# Fitting a nanobody to the helices of BetI

How does one binder satisfy a surface that is both charged and greasy? This site on BetI, an HTH-type transcriptional regulator from Nocardia, mixes acidic and basic side chains with aliphatic and aromatic ones. Covering the nonpolar groups tends to pay, while taking water from a charge is costly unless a partner replaces it.

The target sequence: MGNREDLLAGARKAILERGLAKVTARDIASAAGVSLAAIGYHFGSKDRLIAEAVLEAMGTEIGDDFEAVIRAAAAGRTPAESLAPTVDGLLGILERNRDQLVLGMENGMAATRSPETQVIMADATDRACVELAATLRESFPDMAEEDASAVAKFYFTMFQGIAVLWLLAPATNLITGAEFARVFRALG

The starting nanobody: EVQLVESGGGLVQPGGSLTLSCAASGFTFSKYRVAWYRQAPGKKRELVAGISTGGSTNYADSVKGRFTISRDNAKNSVYLQMNSLRAEDTAVYYCAAILYARGSFILIVYWGQGTLVTVSS

Modelled complex:
Amino acid sequence: MGNREDLLAGARKAILERGLAKVTARDIASAAGVSLAAIGYHFGSKDRLIAEAVLEAMGTEIGDDFEAVIRAAAAGRTPAESLAPTVDGLLGILERNRDQLVLGMENGMAATRSPETQVIMADATDRACVELAATLRESFPDMAEEDASAVAKFYFTMFQGIAVLWLLAPATNLITGAEFARVFRALG
Amino acid sequence: EVQLVESGGGLVQPGGSLTLSCAASGFTFSKYRVAWYRQAPGKKRELVAGISTGGSTNYADSVKGRFTISRDNAKNSVYLQMNSLRAEDTAVYYCAAILYARGSFILIVYWGQGTLVTVSS
Repeated sequence: MGNREDLLAGARKAILERGLAKVTARDIASAAGVSLAAIGYHFGSKDRLIAEAVLEAMGTEIGDDFEAVIRAAAAGRTPAESLAPTVDGLLGILERNRDQLVLGMENGMAATRSPETQVIMADATDRACVELAATLRESFPDMAEEDASAVAKFYFTMFQGIAVLWLLAPATNLITGAEFARVFRALG
Repeated sequence: EVQLVESGGGLVQPGGSLTLSCAASGFTFSKYRVAWYRQAPGKKRELVAGISTGGSTNYADSVKGRFTISRDNAKNSVYLQMNSLRAEDTAVYYCAAILYARGSFILIVYWGQGTLVTVSS
């Protein structure tokens, strides 16, 4: 009971310190303050424990938060009017998703060294953008399919840049929704 | 130990059919998206078909209408029914189990060893 919860917490800590590719069963047992044998007893394997720890750390996926932000920003607004509240909403989910973002940065760097992983990452990213585009079209039924796809890619790409900057330089002045709207006025 | 074992590959004539199977063990299969990828000699590995945890499917344009992916969570298995096979379908086919956290690039992937499909007269 306590050992299972300790193992999950230890796995999360060890993964954040070592990265998904490098973490060992010994790292996890040490971080959890339990014997190596406890992993086999409670989870059957290191790999199963890591997968469960990642699932637990995800809690609500960032994707779910992302979709909720889009829907809330869309309520009673046009697509153009939703931009500023979407940006502000995405800023508002950073703190609660910090662990997922850190793990994603670590995992993303490892993918740069693996063509097979990059194939999976590209397919998964494309599929995530398709889902986000579907959410946009639910919120904006008159939006053309091509426009929804482009806006989804834009929001996804923008969020990744914001998240990386926030993780690396949390004291920086991140772009606001109002500033984002100003950018389009200035460039356009 | 996490394992994905593909089976059902072989030599088949154009227009023929094959069913590929992928048996999974050592992880919570129902929580993973599963996909078939293929790699022809000298080419990059490419998606063929995928099936989500909820059963939603997607297909590469080159195989739509000819291939069908399905999963059986009770048997920890995924299947690829391949019909109307063509010479360009010749490749090693790989099963992958994928855990992806949208918006964060968290990705856990388990690969099978691959099974060869040869479409030749």

All structures and binding effects here are computed, not measured, and may be mistaken. Numbering runs sequentially along each chain and follows no antibody scheme. Every swap is made in the nanobody, on the best version so far, called the working design.

## 1. What does Y100S/R102N do in CDR3?

The pair gives a poorer predicted binder. Y100 rests on BetI's M121 and A124, whereas serine finds no steady partner. R102 forms salt bridges with the target's E61, D64, E67 and E131; neutral asparagine hydrogen-bonds to just E131 among them. Either loss could matter.

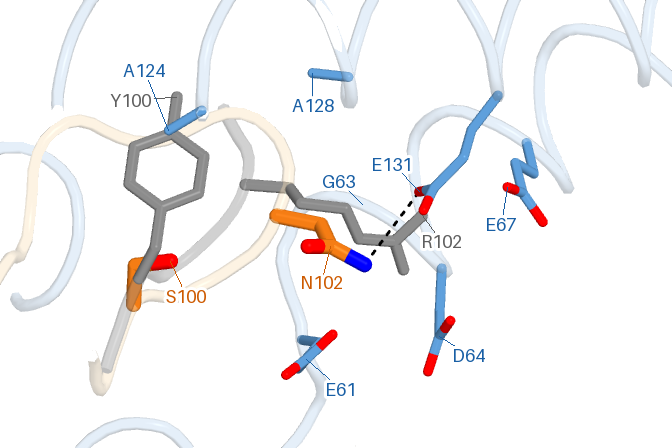
Y100S/R102N, old side chains gray and new orange, with BetI's D64, E67, A124 and E131 in blue. Dashes in these pictures mark polar contacts in a single prediction; the text follows the consensus of the predictions, so the two can differ.

## 2. How does T28D/Y100R/I106L/V109P fare?

It is far inferior by the score, with no reliable binding arrangement to inspect. Arginine brings charge to a position facing BetI's nonpolar M121 and A124, and proline may distort the backbone beside target I120, but both explanations are guesses.

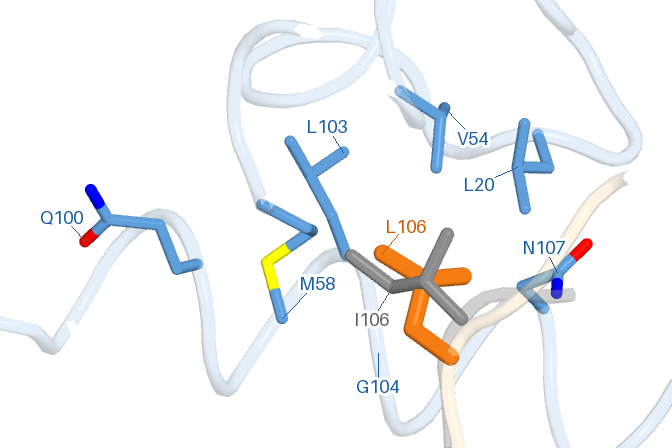
I106L among BetI's V54, M58, Q100 and L103.

## 3. What comes of R33Y/R102N?

The modelled interface deteriorates. In CDR1, tyrosine replaces a like-charge encounter with BetI's R127 by a hydrogen bond, which looks helpful. N102, however, again gives up the salt bridges to the target's acidic cluster, probably the greater cost.

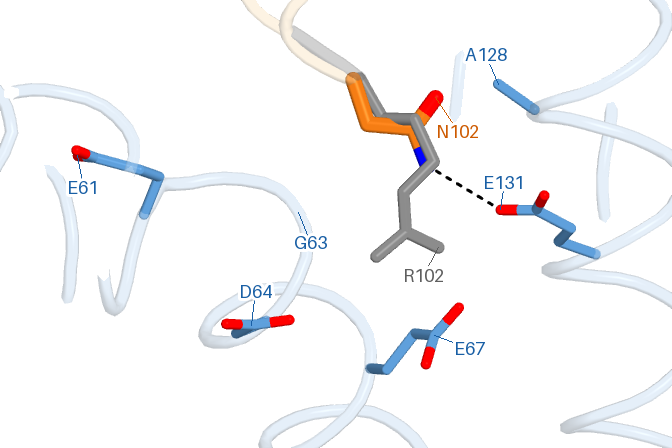
R102N beside the target's E61, D64, E67 and E131.

## 4. Where does T28V/K31V/N58L/Y100R lead?

These swaps are predicted to destabilize the complex severely. The nanobody cannot be placed with confidence, so its new contacts are unknown. Y100R also appears in round 2, casting suspicion on a charge near BetI's M121 and A124 without isolating it.

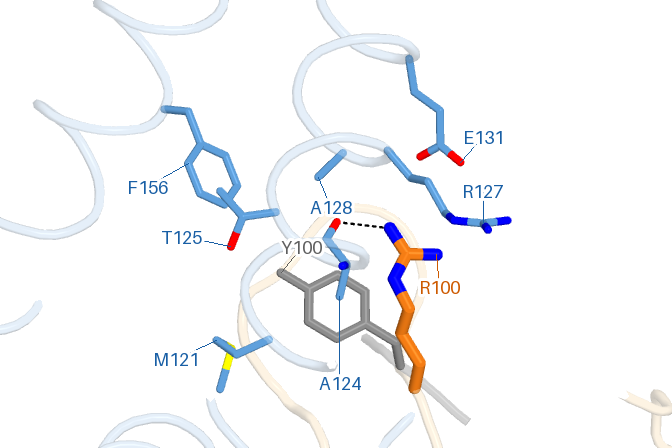
Y100R near BetI's M121, A124 and R127.

## 5. What happens with G103V/I106L?

The modelled interface improves. Valine keeps the glycine's backbone hydrogen bond to BetI's Q160 and adds a side chain against I62, F66 and F159. Leucine at 106 leaves the target's Q100, stays on L103 and reaches V54, M58, G104 and N107.

The added nonpolar burial plausibly outweighs a backbone hydrogen bond lost between binder R102 and target G63. Both swaps enter the working design.

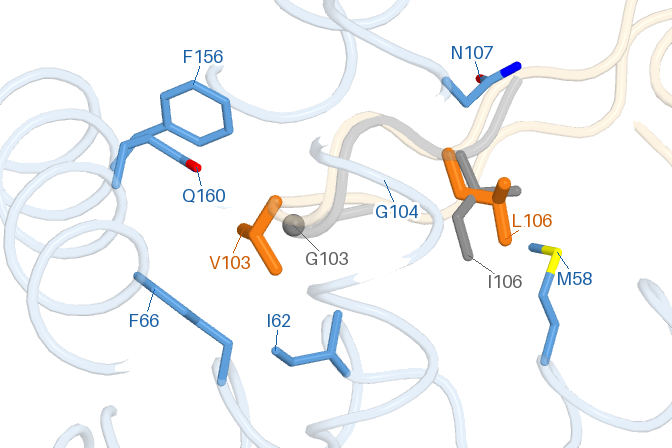
G103V/I106L with BetI's M58, I62, F66, N107 and Q160.

## 6. What is the effect of I98W/S104T/L107V/V109A?

This is a better predicted binder, and all four swaps carry forward. The broad tryptophan ring extends from BetI's I120 onto D123 and A124. T104 trades the target's Q100 and L101 for I62. V107 still touches target I120 and M121 but loses a backbone hydrogen bond to N107, while the binder's A109 gains one to target R48.

The nanobody also shifts, letting its Y32 hydrogen-bond to BetI's E52 and E56. With so much moving, no single swap earns the credit.

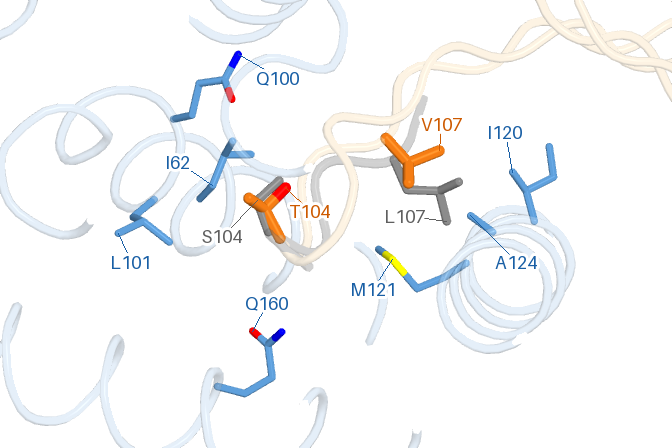
S104T and L107V near the target's I62, Q100, I120 and M121.

## 7. Does V103G/I108L change anything?

Predicted binding is about level, and the working design stays. Glycine gives up BetI's I62, F66, F156 and F159 but retains the backbone bond to Q160. L108 keeps target R48 and E52 while losing A51 and L55. The contacts do not explain why these losses cost so little.

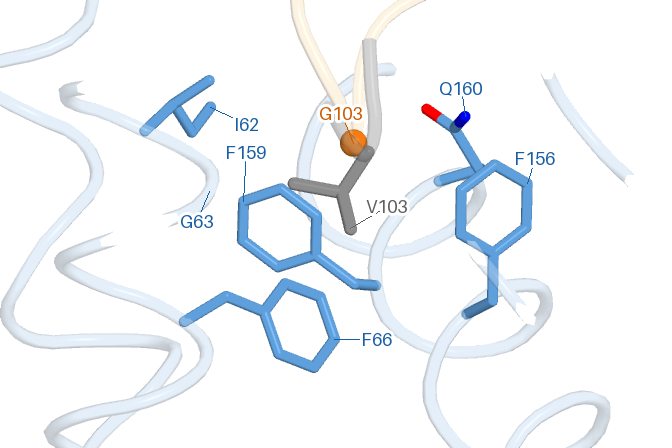
V103G beside BetI's I62, F66, F156, F159 and Q160.

## 8. What about N58D/W98I/V103G/I108L?

By the score it is roughly a tie, so nothing is adopted. D58 stays against BetI's R127, while the other three swaps shed packing. Elsewhere, binder K31 gains a salt bridge to target E56, and binder R102 recovers its backbone bond to target G63. These gains may compensate; neither W98 nor V103 appears indispensable here.

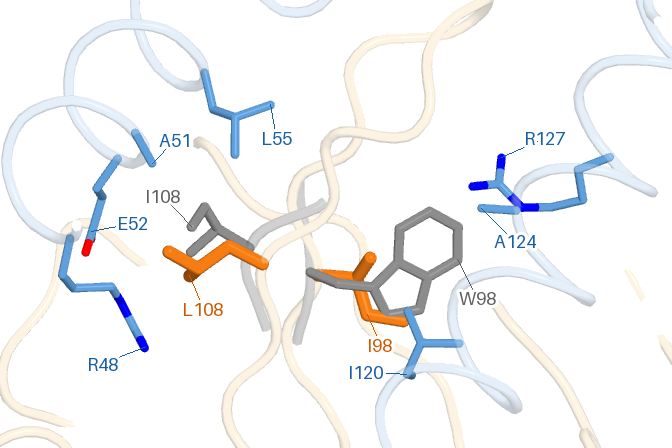
W98I and I108L with the target's R48, E52, L55, I120 and A124.

## 9. How does Y100F/L106I compare?

It is inferior by the score. Without the hydroxyl, the ring at 100 stays on BetI's A124 but exchanges A128 for T125. Isoleucine at 106, branched nearer the backbone, trades target L55 and N107 for M58 and Q100. The binder's Y32 also loses its hydrogen bonds, suggesting that small shape changes travel across the interface.

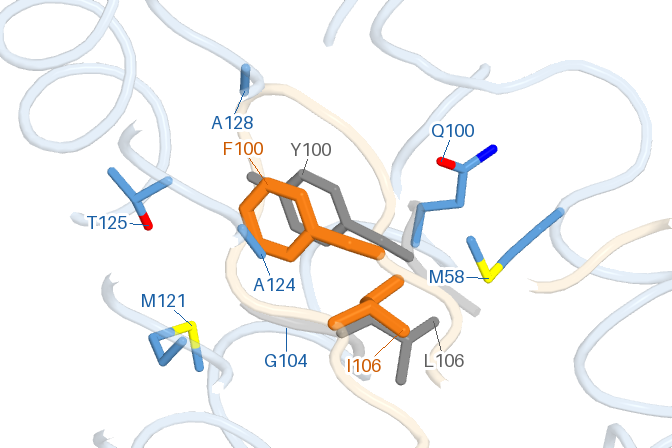
Y100F/L106I among BetI's M58, Q100, A124 and T125.

## 10. What follows from N58S/L99F/T104R/F105L?

The result is a much poorer predicted binder, with no trustworthy model of the complex. In the working design, T104 touches BetI's I62, and the binder's F105 lies against target G104, M121 and Q160. A long charged side chain at the first position, or a missing ring at the second, could upset that fit.

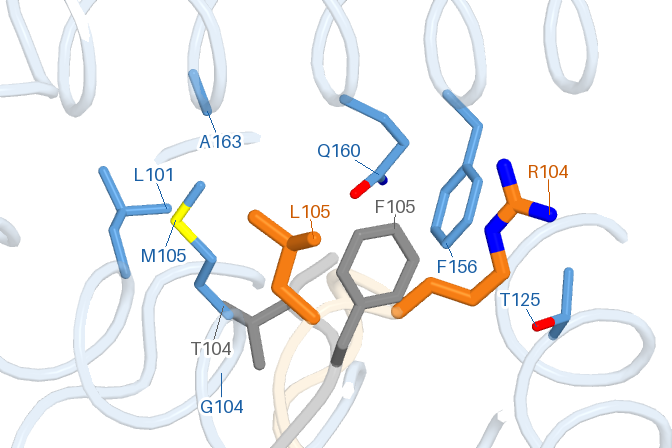
T104R and F105L near the target's L101, G104, F156 and Q160.

## 11. What does V103M/F105Y bring?

The pair is predicted to stabilize the complex and joins the working design. Longer, flexible methionine leaves BetI's I62 and reaches L132, keeping F66, F156, F159 and the backbone bond to Q160. Y105 preserves the old ring's contacts, adding target F156 and a backbone hydrogen bond to N107. Together they seem to fill this largely nonpolar region more snugly.

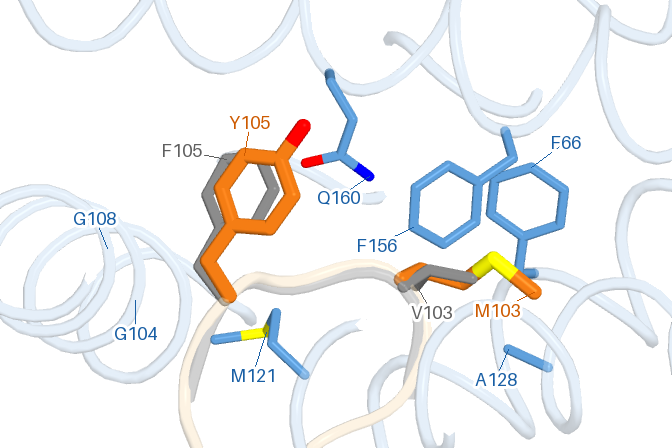
V103M/F105Y with BetI's F66, M121, F156 and Q160.

## 12. How does R102W/M103V turn out?

The modelled interface deteriorates sharply, leaving no dependable placement. Valine has already been tolerated at 103, so suspicion falls on tryptophan, which is bulky and cannot replace arginine's salt bridges to BetI's D64, E67 and E131.

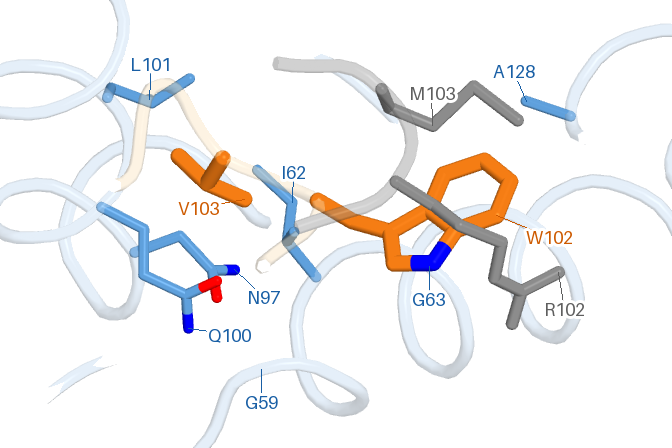
R102W/M103V laid onto the earlier design's pose, near BetI's G59, I62, G63 and Q100.

## 13. What does R102S/L106F do?

This variant is far inferior by the score. Short, neutral serine only grazes BetI's I62 and G63, and the salt bridges from 102 vanish. F106 keeps target L103 and N107 but exchanges L55 for V54. A new bridge from binder R33 to target E131 is apparently too little compensation.

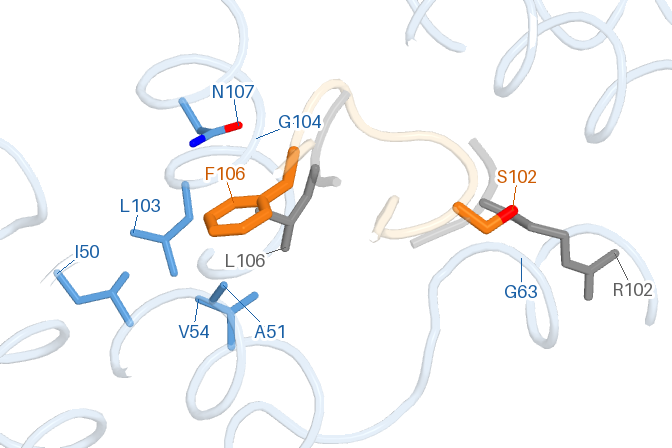
R102S/L106F beside the target's V54, G63, L103 and N107.

## 14. Where does Y32K/A35H/L99Y/Y110N take the design?

It becomes a far poorer predicted binder. The nanobody's Y32 and Y110 both hydrogen-bond to BetI's E52, with Y110 also engaging target R4 and R48; neither replacement holds a steady contact. Y99 stays on target L55, H35 meets target I120, and the nanobody shifts. Losing the two original tyrosines is a plausible cause.

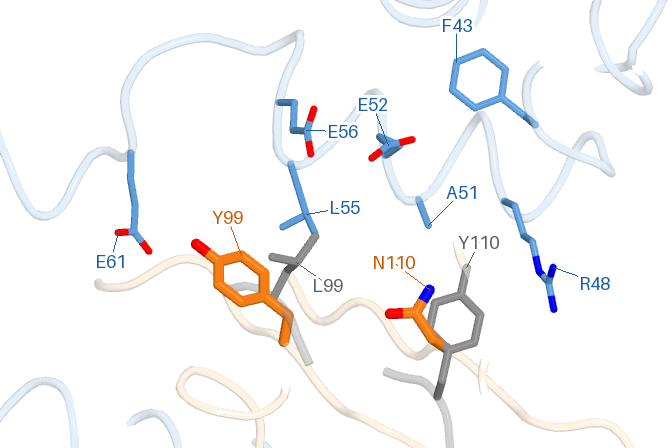
L99Y and Y110N with BetI's R48, E52 and L55.

## 15. What results from W98I/M103I?

These swaps are predicted to destabilize the complex greatly. I98 retains BetI's I120 but loses D123 and A124. I103 keeps all of methionine's partners and adds target I62, yet the binder's Y105, A109 and Y110 each lose a contact. W98I was tolerated in round 8's combination, so branching at 103 may fit badly alongside Y105, though the contacts hardly explain so large a drop.

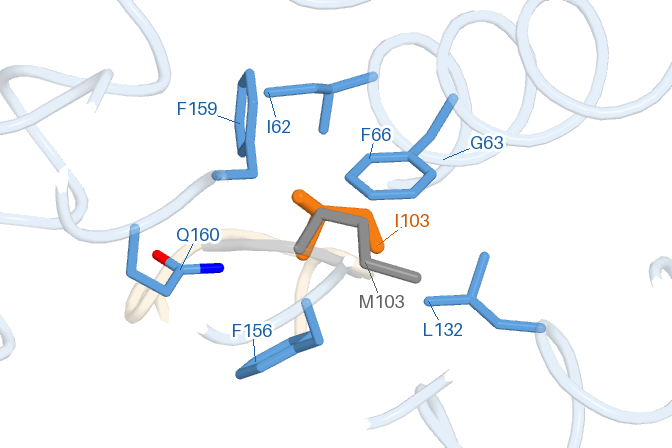
M103I among BetI's I62, F66, L132, F156 and F159.

## What BetI wants from a binder

The best design comes from round 11. It carries I98W/G103M/S104T/F105Y/I106L/L107V/V109A and is a far better predicted binder than the start, with a confidently modelled interface.

Its sequence: EVQLVESGGGLVQPGGSLTLSCAASGFTFSKYRVAWYRQAPGKKRELVAGISTGGSTNYADSVKGRFTISRDNAKNSVYLQMNSLRAEDTAVYYCAAWLYARMTYLVIAYWGQGTLVTVSS

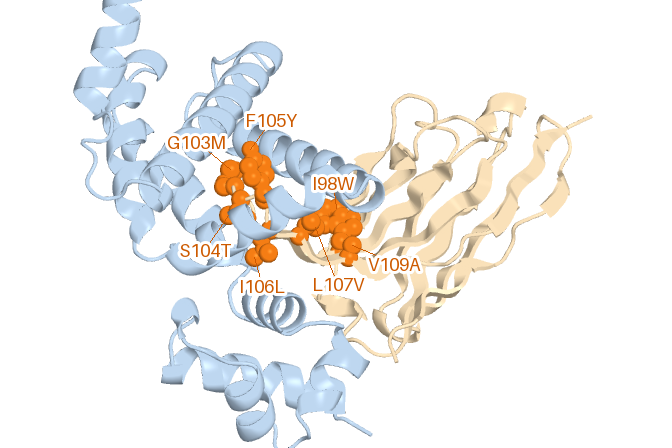
The final complex, with BetI pale blue, the nanobody pale orange and side chains changed from the start as orange spheres.

The predictions favor a CDR3 that pairs a well-placed charge with fitted hydrophobic packing. Arginine at 102 meets BetI's D64, E67 and E131, and every variant replacing it fares worse, though always alongside other swaps. Methionine at 103 and tyrosine at 105 are favored together near target F156, as is leucine at 106 in this design, against target L55 and L103.

Around that core, the preferred design lays W98 and Y100 against BetI's A124 and offers the hydrogen-bonding tyrosines Y32 and Y110 to target E52. The predictions argue against combinations that remove those tyrosines or put arginine at 100 or 104. They also caution against judging by contacts alone: position 103 can lose its packing in a variant that ties, and gain some in one that falls far behind.